# Mutations in an antibody Fv directed at an SseB N-terminal domain

The binder covers a surface of the SseB protein N-terminal domain-containing protein from Saccharopolyspora that comprises a loop, the adjoining strands and one face of a helix. All structures and binding effects described here are computed and would need testing in the laboratory.

Target: MPEEPELVVVAERARRSEAGSRAVFKALARSYLYARTSEDAPLLHVADLGERGRWASVFSTRERLAATIGECDAIGMPGMDFLEFVPTGVGLVLDPRDPHALPCRRTCSTRRPQPSA

Starting Fv: VH: EVQLVESGGGLVQPGGSLRLSCVASGLTVRVNSMSWVRQAPGKGLEWVSAIAGYNGKTYYSDSVKGRFTISRDSSMNTLYLQMDSLRVEDTAVYFCARLNLYKLEEYNKVVSYLEYWGQGTLVTVSS VL: QSVVTQPPSVSAAPGQKVTISCSGGSFFTDKVGVSWYQQLPGTAPKLLIYDNNRRASGIPDRFSGSKSGTSATLDITGLQTGDEADYYCGTFKDSSIPFVFGGGTKLTVL

Backbone model:
Amino acid sequence: MPEEPELVVVAERARRSEAGSRAVFKALARSYLYARTSEDAPLLHVADLGERGRWASVFSTRERLAATIGECDAIGMPGMDFLEFVPTGVGLVLDPRDPHALPCRRTCSTRRPQPSA
Amino acid sequence: EVQLVESGGGLVQPGGSLRLSCVASGLTVRVNSMSWVRQAPGKGLEWVSAIAGYNGKTYYSDSVKGRFTISRDSSMNTLYLQMDSLRVEDTAVYFCARLNLYKLEEYNKVVSYLEYWGQGTLVTVSS
Amino acid sequence: QSVVTQPPSVSAAPGQKVTISCSGGSFFTDKVGVSWYQQLPGTAPKLLIYDNNRRASGIPDRFSGSKSGTSATLDITGLQTGDEADYYCGTFKDSSIPFVFGGGTKLTVL
Repeated sequence: MPEEPELVVVAERARRSEAGSRAVFKALARSYLYARTSEDAPLLHVADLGERGRWASVFSTRERLAATIGECDAIGMPGMDFLEFVPTGVGLVLDPRDPHALPCRRTCSTRRPQPSA
Repeated sequence: EVQLVESGGGLVQPGGSLRLSCVASGLTVRVNSMSWVRQAPGKGLEWVSAIAGYNGKTYYSDSVKGRFTISRDSSMNTLYLQMDSLRVEDTAVYFCARLNLYKLEEYNKVVSYLEYWGQGTLVTVSS
Repeated sequence: QSVVTQPPSVSAAPGQKVTISCSGGSFFTDKVGVSWYQQLPGTAPKLLIYDNNRRASGIPDRFSGSKSGTSATLDITGLQTGDEADYYCGTFKDSSIPFVFGGGTKLTVL
């Protein structure tokens, strides 16, 4: 219910440099998130972009996932669980085909004290 | 920070049953894929079983399939291994570990590795 | 049976380099990654390397891994007496068996 408006608003603010990584990850954690899985196994799909790193697309709604990827197997879970589900070192791209699209990555320079602690 | 503590090992006769527990802190058992690994005295490591962190799909080595059951309890944040029809060959130290498992799309490649291990619990199957 | 083989033992002096091999034959096709584990005497295993050459958190760069063709290797440089341990490789097998280990290699530091 309130999760999507908060996350989209925070993502738009982050694109304008009006919100930082901490606020983005808090909003992700409070939201319900969707991601593609494998047809034959419940595996998270990860893109390897070489020097640009490894990334997983994550979606604020099932509809946005379907609009971006098409019909596929998908998982949904609370964002707090999803952030733990994602392998270490894999960045997230929120809603890659939407105006509020946002890469979210915990790098050495942006991985100051994590929101969880 | 992540801590896994196995318990429930002991001495049991062939044909008997035993349930192992792995209590987790610093990670959420329901969310993470988890695995049991065993090591017979003086021998190497053998993968035994896994449970996928999201949908709970279970996996078993051929050596234990049909006799062992992996499960979890989210409220207690605990992983279990129910071992039935035990054999002498099941004598081992049993470890729980977090299984990392994901797919790299460009290569159709599965990344699979075991991170964070408990200290193990000894199961002895002897007449 | 799926055989992931390692030499039973290797030895070297402190300060030297040692290489531990892991052979999967045709098993190492289809884009599988290899991981490496250290088991110090009387302790649980610890992850060193995953996906062939990526070091786990806190693992010094004197531990490195590679995979080529049907073989993978773990290199340890600047060998220390504290590196004396058993070393295992492991990998994904298939959709029914998400993980298998190699037979293990005992490293003795003389």

Residues are numbered sequentially along each chain, not by an antibody scheme. Initially, CDR-H1 meets the target's helix at Asp81, Glu84 and Phe85, CDR-H2 reaches Pro42, Ile75 and Met77, and CDR-H3 pairs its backbone with Leu44 and Val46. CDR-L2 lies by the target's Arg54. Each candidate is made from the working design, the best so far, and compared with it.

(1) Heavy-chain L27I + Y102E with light-chain R54Q is predicted to perform far worse than the working design. Heavy-chain Tyr102 rests against the target's Val46 and Pro87 and hydrogen-bonds to its Arg54. Glutamate forms a salt bridge with that arginine but gives up Pro87, while the other mutated residues end up only grazing the target. Losing the aromatic ring from a partly nonpolar site is a plausible cause, although it is not isolated.

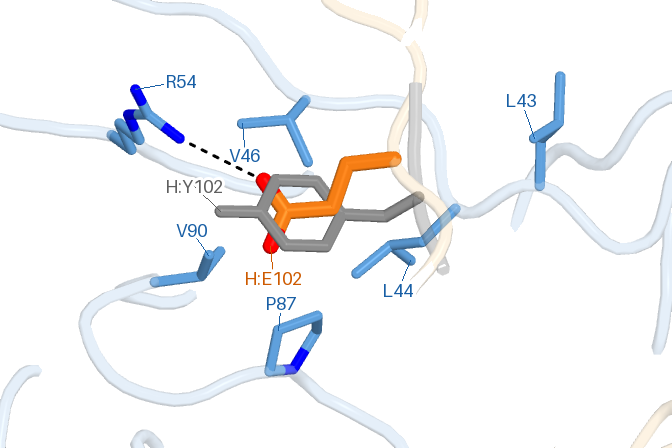
Heavy-chain Y102E near target Val46, Arg54 and Pro87, with the old side chain gray, the new one orange and target residues blue. Dashes in these pictures mark polar contacts in a single prediction; some don't hold up in repeat predictions, and the text doesn't count them.

(2) With heavy-chain S33I, predicted recognition of the target improves. The CDR-H1 serine has no steady contact, whereas isoleucine reaches the target's Pro42 as heavy-chain Asn55 leaves it. Light-chain Ser95 also gains contact with target Asp40. A branched hydrocarbon probably suits the nonpolar proline ring better than a small hydroxyl does. The mutation is carried forward.

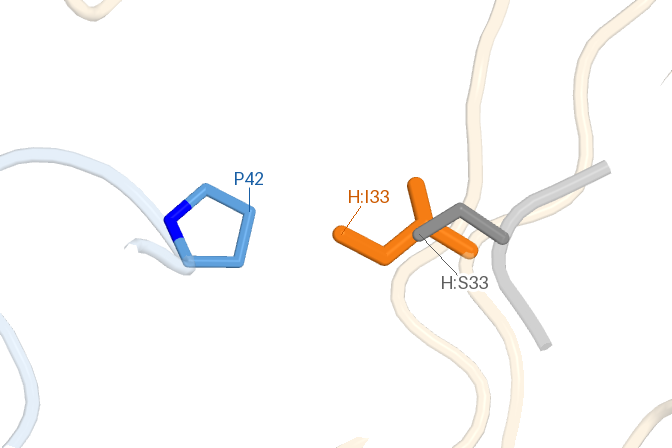
Heavy-chain S33I beside target Pro42.

(3) The heavy-chain R98G candidate is expected to bind about as tightly as the working design. Glycine removes a CDR-H3 hydrogen bond to the backbone of target Glu84, while heavy-chain Tyr54 gains one to the backbone of target Pro42. The arginine's bond appears dispensable or compensated, and the working design stands.

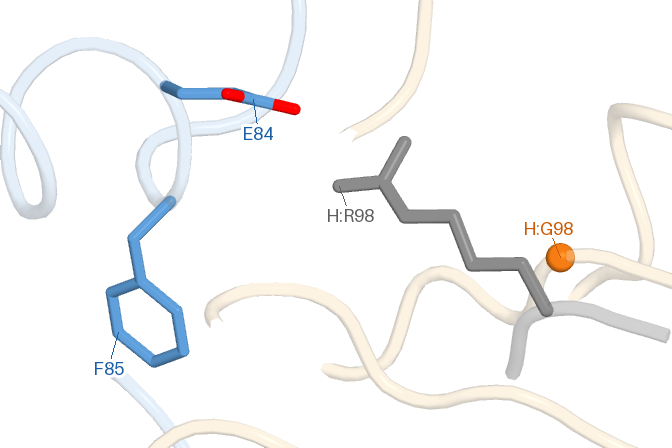
Heavy-chain R98G near target Glu84 and Phe85.

(4) Heavy-chain K103I with light-chain P98L performs better than the working design in the prediction. Isoleucine preserves the lysine's backbone bonds to target Leu44 and Val46 and its contact with Leu43, and adds His45. The CDR-L3 leucine reaches target Pro42, where the proline it replaces has no steady contact. Elsewhere, heavy-chain Tyr59 and Arg98 bond to the target backbone at Asp40 and Phe85, respectively, and heavy-chain Glu105 pairs with target Arg36. Fuller nonpolar coverage may explain the gain, which belongs to the pair. Both mutations are kept.

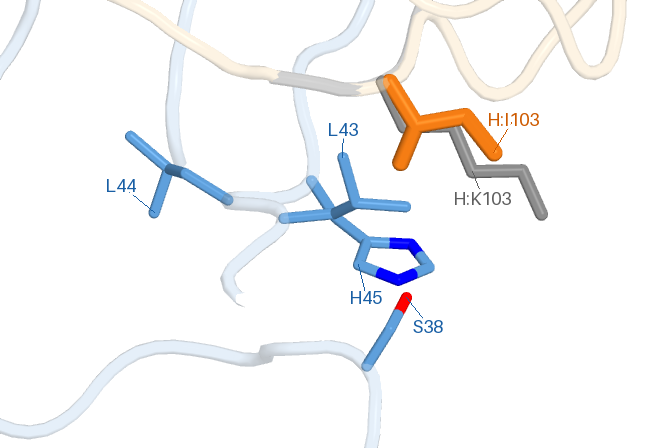
Heavy-chain K103I with target Leu43, Leu44 and His45.

(5) For heavy-chain I103L with light-chain D94S, computed recognition equals that of the working design. Leucine reproduces the isoleucine's contacts, and light-chain position 94 stays clear of the target with either residue. Heavy-chain Arg98 loses its bond to target Glu84 at no evident cost. Neither mutation is adopted.

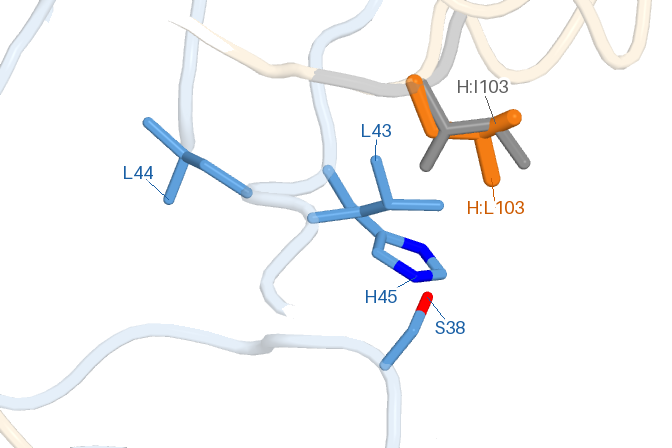
Heavy-chain I103L with target Leu43, Leu44 and His45.

(6) Heavy-chain Y59R + R98G + L101Y is predicted to bind far less tightly than the working design. Arginine at 59 gives up the tyrosine's contact with target Pro42 and its bond to the Asp40 backbone, and glycine at 98 drops the bonds to the helix. The bulkier Tyr101 meets target Ala41 and Pro42 in place of Pro42 and Leu43. Heavy-chain Ile33 and Val110 also lose their hold on this loop. Since R98G alone is tolerated in candidate 3, disturbed packing around the loop is the likelier cause.

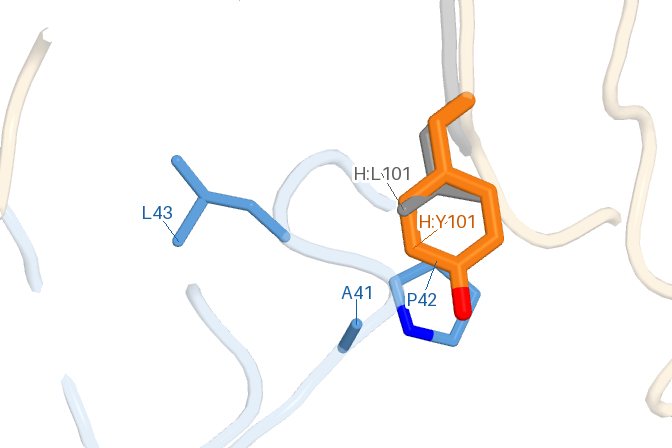
Heavy-chain L101Y against target Ala41, Pro42 and Leu43.

(7) Heavy-chain I103L alone performs on par with the working design in the model. Both isomers lie against target Leu43 and His45 and keep the backbone pairing, suggesting that the position of the side-chain branch matters little. Isoleucine stays.

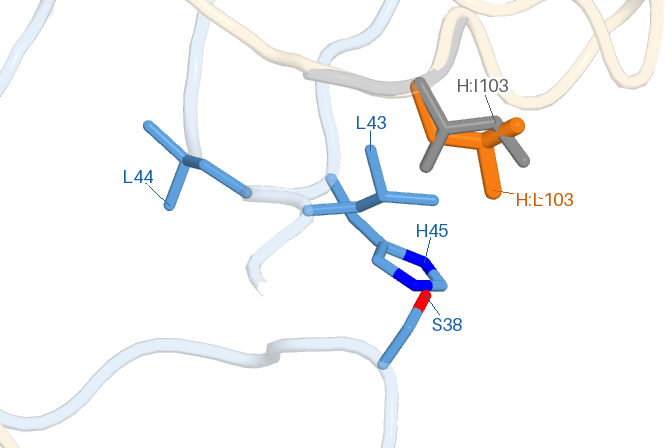
Heavy-chain I103L beside target Leu43 and His45.

(8) With light-chain R54Q, predicted recognition is essentially unchanged. The CDR-L2 arginine touches the target's own Arg54, placing like charges together. Glutamine removes both repulsion and contact, which may offset each other, and is not adopted. This result makes R54Q an unlikely explanation for the loss in candidate 1.

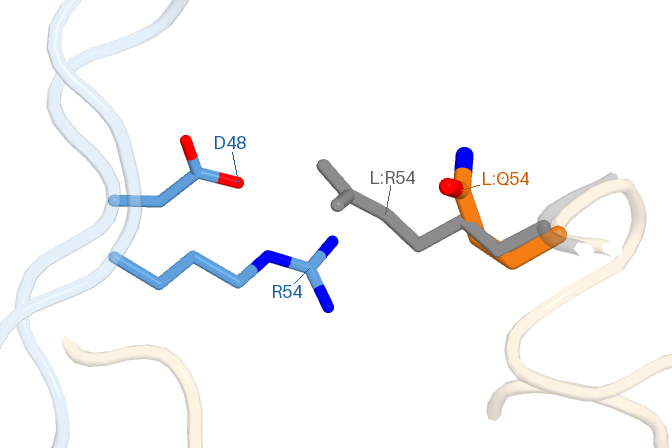
Light-chain R54Q near target Asp48 and Arg54.

(9) The heavy-chain I103L + L104I candidate is modelled as binding about as tightly as the working design. Position 103 keeps its contacts. Leu104 touches target Val46 and Arg54, whereas isoleucine retains only the arginine, which heavy-chain Lys109 now also approaches. These small rearrangements seem to matter little, and the pair is set aside.

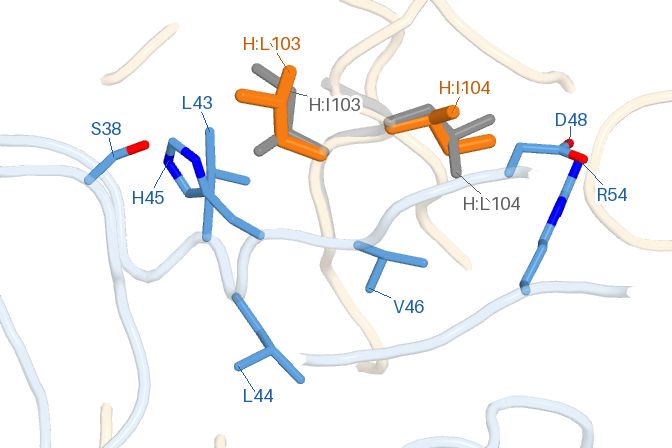
Heavy-chain I103L + L104I along target Leu43, His45, Val46 and Arg54.

(10) Heavy-chain E106L + Y107N is predicted to perform on par with the working design. Glu106 touches target Ala47 and Asp48 and bonds to the latter's backbone, and Tyr107 also lies against Asp48. Neither replacement holds a steady contact. Heavy-chain Glu105 trades its polar bonds to target Arg36 and His45 for packing against Val46 and Ala47. This edge of the interface apparently contributes little, and the working design is retained.

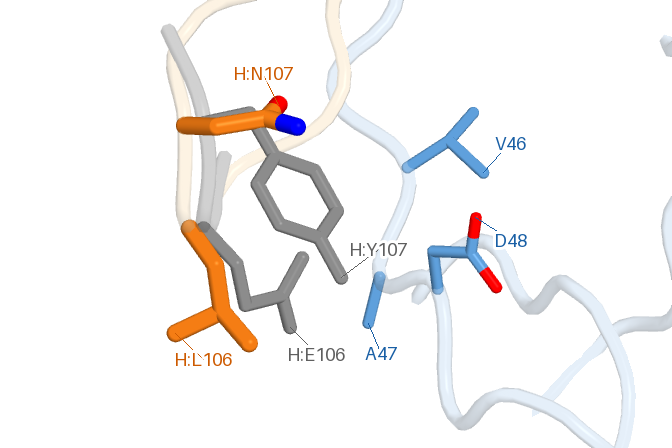
Heavy-chain E106L + Y107N near target Ala47 and Asp48.

(11) For heavy-chain R30K + K57V, computed recognition matches the working design. Lysine does not maintain Arg30's salt bridge with target Asp81, and valine cannot make Lys57's side-chain bond to the target's Asp40 backbone. Heavy-chain Tyr59 loses its bond there too. Such polar contacts may be worth little because water competes for them. Neither mutation is kept.

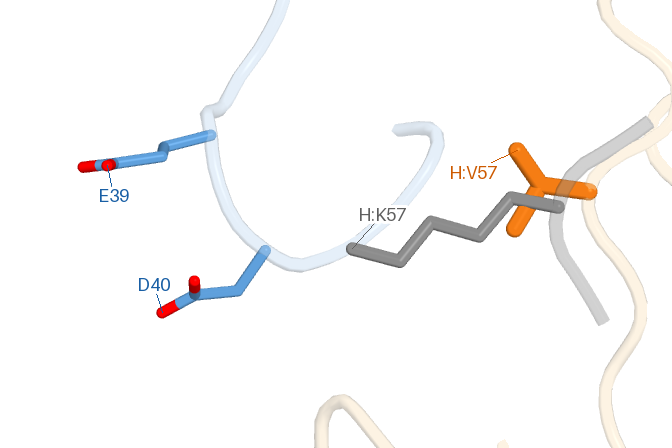
Heavy-chain K57V near target Glu39 and Asp40.

(12) The heavy-chain Y107F candidate has about the same expected affinity as the working design. Either ring rests against target Asp48, so the hydroxyl appears unnecessary. Tyrosine remains.

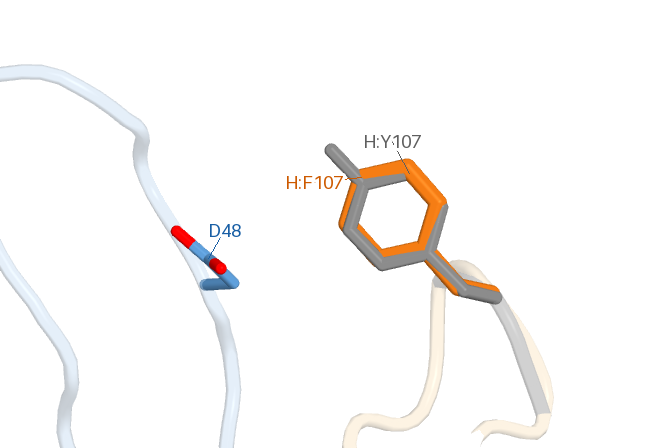
Heavy-chain Y107F beside target Asp48.

(13) Heavy-chain T28K + E115P performs level with the working design in the prediction. Lysine keeps the backbone bond to target Glu84 and exchanges the threonine's side-chain hydrogen bond for packing there and a salt bridge with Asp81. The new proline only brushes the target's C-terminal end, and heavy-chain Val31 leaves target Phe85. Added charge complementarity at the helix brings no evident net benefit, and the pair is dropped.

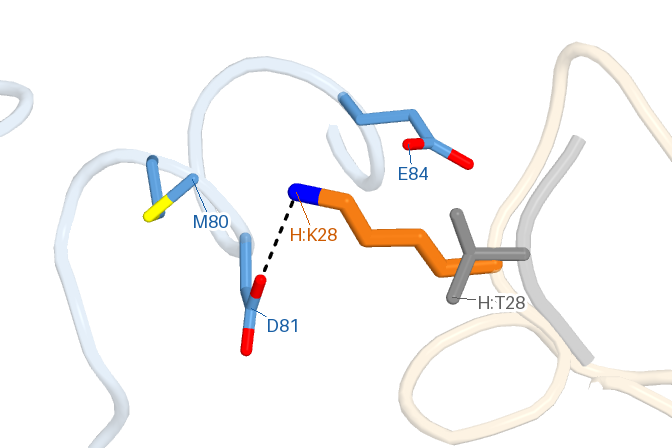
Heavy-chain T28K near target Asp81 and Glu84.

(14) With heavy-chain R98K + L101G, predicted recognition equals that of the working design. Lysine loses the arginine's bonds to the target backbone at Glu84 and Phe85. Glycine surrenders most of the leucine's contact with target Pro42 and Leu43, and heavy-chain Val110 also leaves Leu43. The contacts do not explain why so much loss is tolerated. The working design is unchanged.

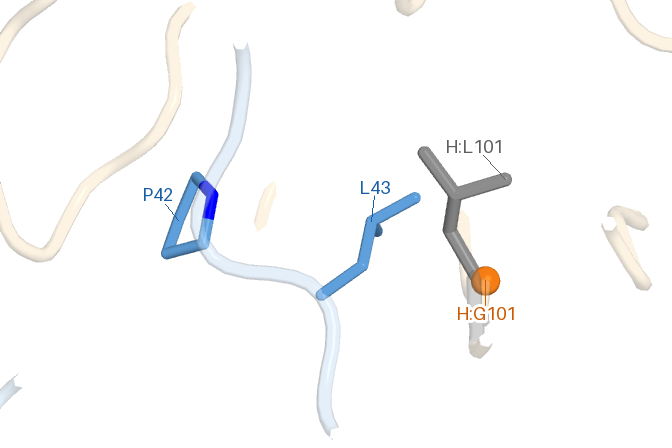
Heavy-chain L101G near target Pro42 and Leu43.

(15) Heavy-chain N32M + L101I + E105T is predicted to bind more tightly than the working design. Methionine replaces the asparagine's hydrogen bond to target Glu84 with packing against Glu84 and Phe85, and heavy-chain Ile33 now reaches Phe85 as Val31 leaves it. Ile101 keeps the leucine's contacts with target Pro42 and Leu43. Threonine loses the salt bridge to target Arg36 but retains the hydrogen bond to His45 and the backbone pairing with Val46. Better nonpolar cover of Phe85 is a reasonable inference, although no mutation is isolated. All three are carried forward.

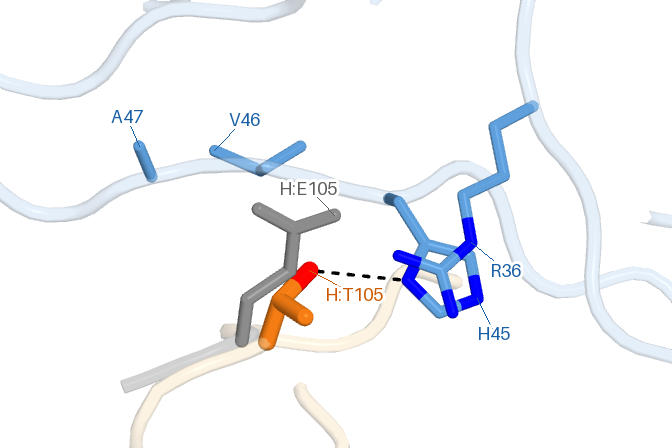
Heavy-chain E105T with target Arg36, His45 and Val46.

(16) Heavy-chain L27Y + Y107W with light-chain R54K is computed to perform on par with the working design. Tyr27 makes fuller contact with target Glu84 than leucine does, but neighbouring Thr28 loses its side-chain bond there. Tryptophan only skims target Asp48, and lysine still places a positive charge by target Arg54. Gains and losses may cancel, and none of the mutations is adopted.

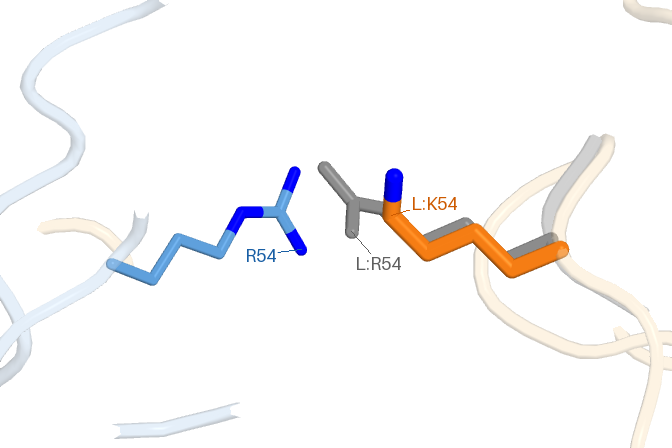
Light-chain R54K facing target Arg54.

(17) For heavy-chain Y59I + I103P with light-chain F92L, predicted recognition is far poorer than in the working design. Proline has no amide hydrogen, so the backbone bond to target Leu44 disappears, although side-chain packing persists. Ile59 loses the tyrosine's contacts with target Asp40 and Pro42, and light-chain Leu92 loses a marginal one with Ala41. Heavy-chain Met32 and Ile33 both leave target Phe85, and Ile33 also leaves Pro42. Broken backbone pairing and loosened packing could each contribute.

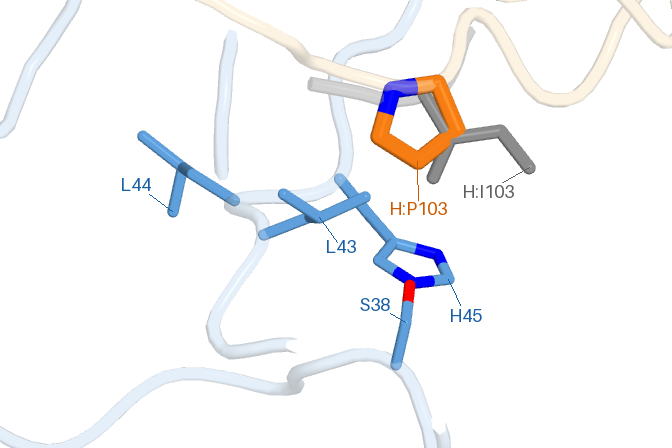
Heavy-chain I103P with target Leu43, Leu44 and His45.

The best design overall is candidate 15, which carries heavy-chain N32M + S33I + L101I + K103I + E105T and light-chain P98L. It is predicted to bind far better than the starting Fv, with a confidently modelled interface.

Final Fv: VH: EVQLVESGGGLVQPGGSLRLSCVASGLTVRVMIMSWVRQAPGKGLEWVSAIAGYNGKTYYSDSVKGRFTISRDSSMNTLYLQMDSLRVEDTAVYFCARLNIYILTEYNKVVSYLEYWGQGTLVTVSS VL: QSVVTQPPSVSAAPGQKVTISCSGGSFFTDKVGVSWYQQLPGTAPKLLIYDNNRRASGIPDRFSGSKSGTSATLDITGLQTGDEADYYCGTFKDSSILFVFGGGTKLTVL

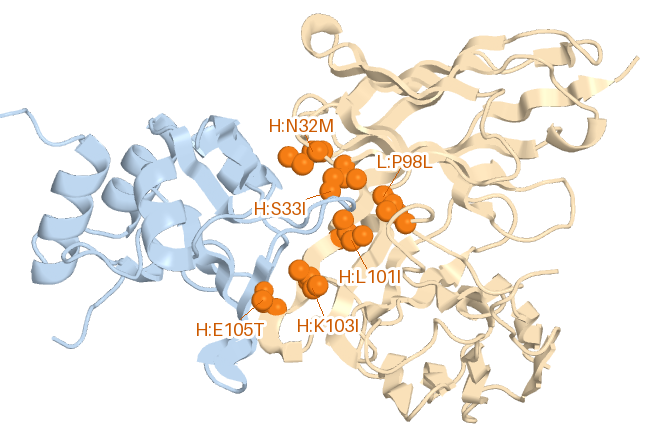
The final complex, with the target pale blue, the binder pale orange and side chains that differ from the start as orange spheres.

The predictions favor nonpolar coverage of the target's Pro42, Leu43 and Phe85, anchored by backbone pairing with its Leu44 and Val46. Isoleucine at heavy-chain 33 is the only individually demonstrated gain. Methionine at heavy-chain 32, isoleucine or leucine at heavy-chain 103 and leucine at light-chain 98 fit the same pattern, with support from combined mutations. Heavy-chain 105 can be a small polar residue that bonds to target His45. The tyrosines at heavy-chain 59 and 102 seem worth keeping, since every candidate replacing either fares far worse, though always alongside other mutations.

With the same caveat, the predictions disfavor proline at heavy-chain 103, a bulky ring at heavy-chain 101 and charged replacements for those tyrosines. Adjusting polar contacts around target Asp40, Asp48, Arg54 and Asp81 offers little expected gain by itself.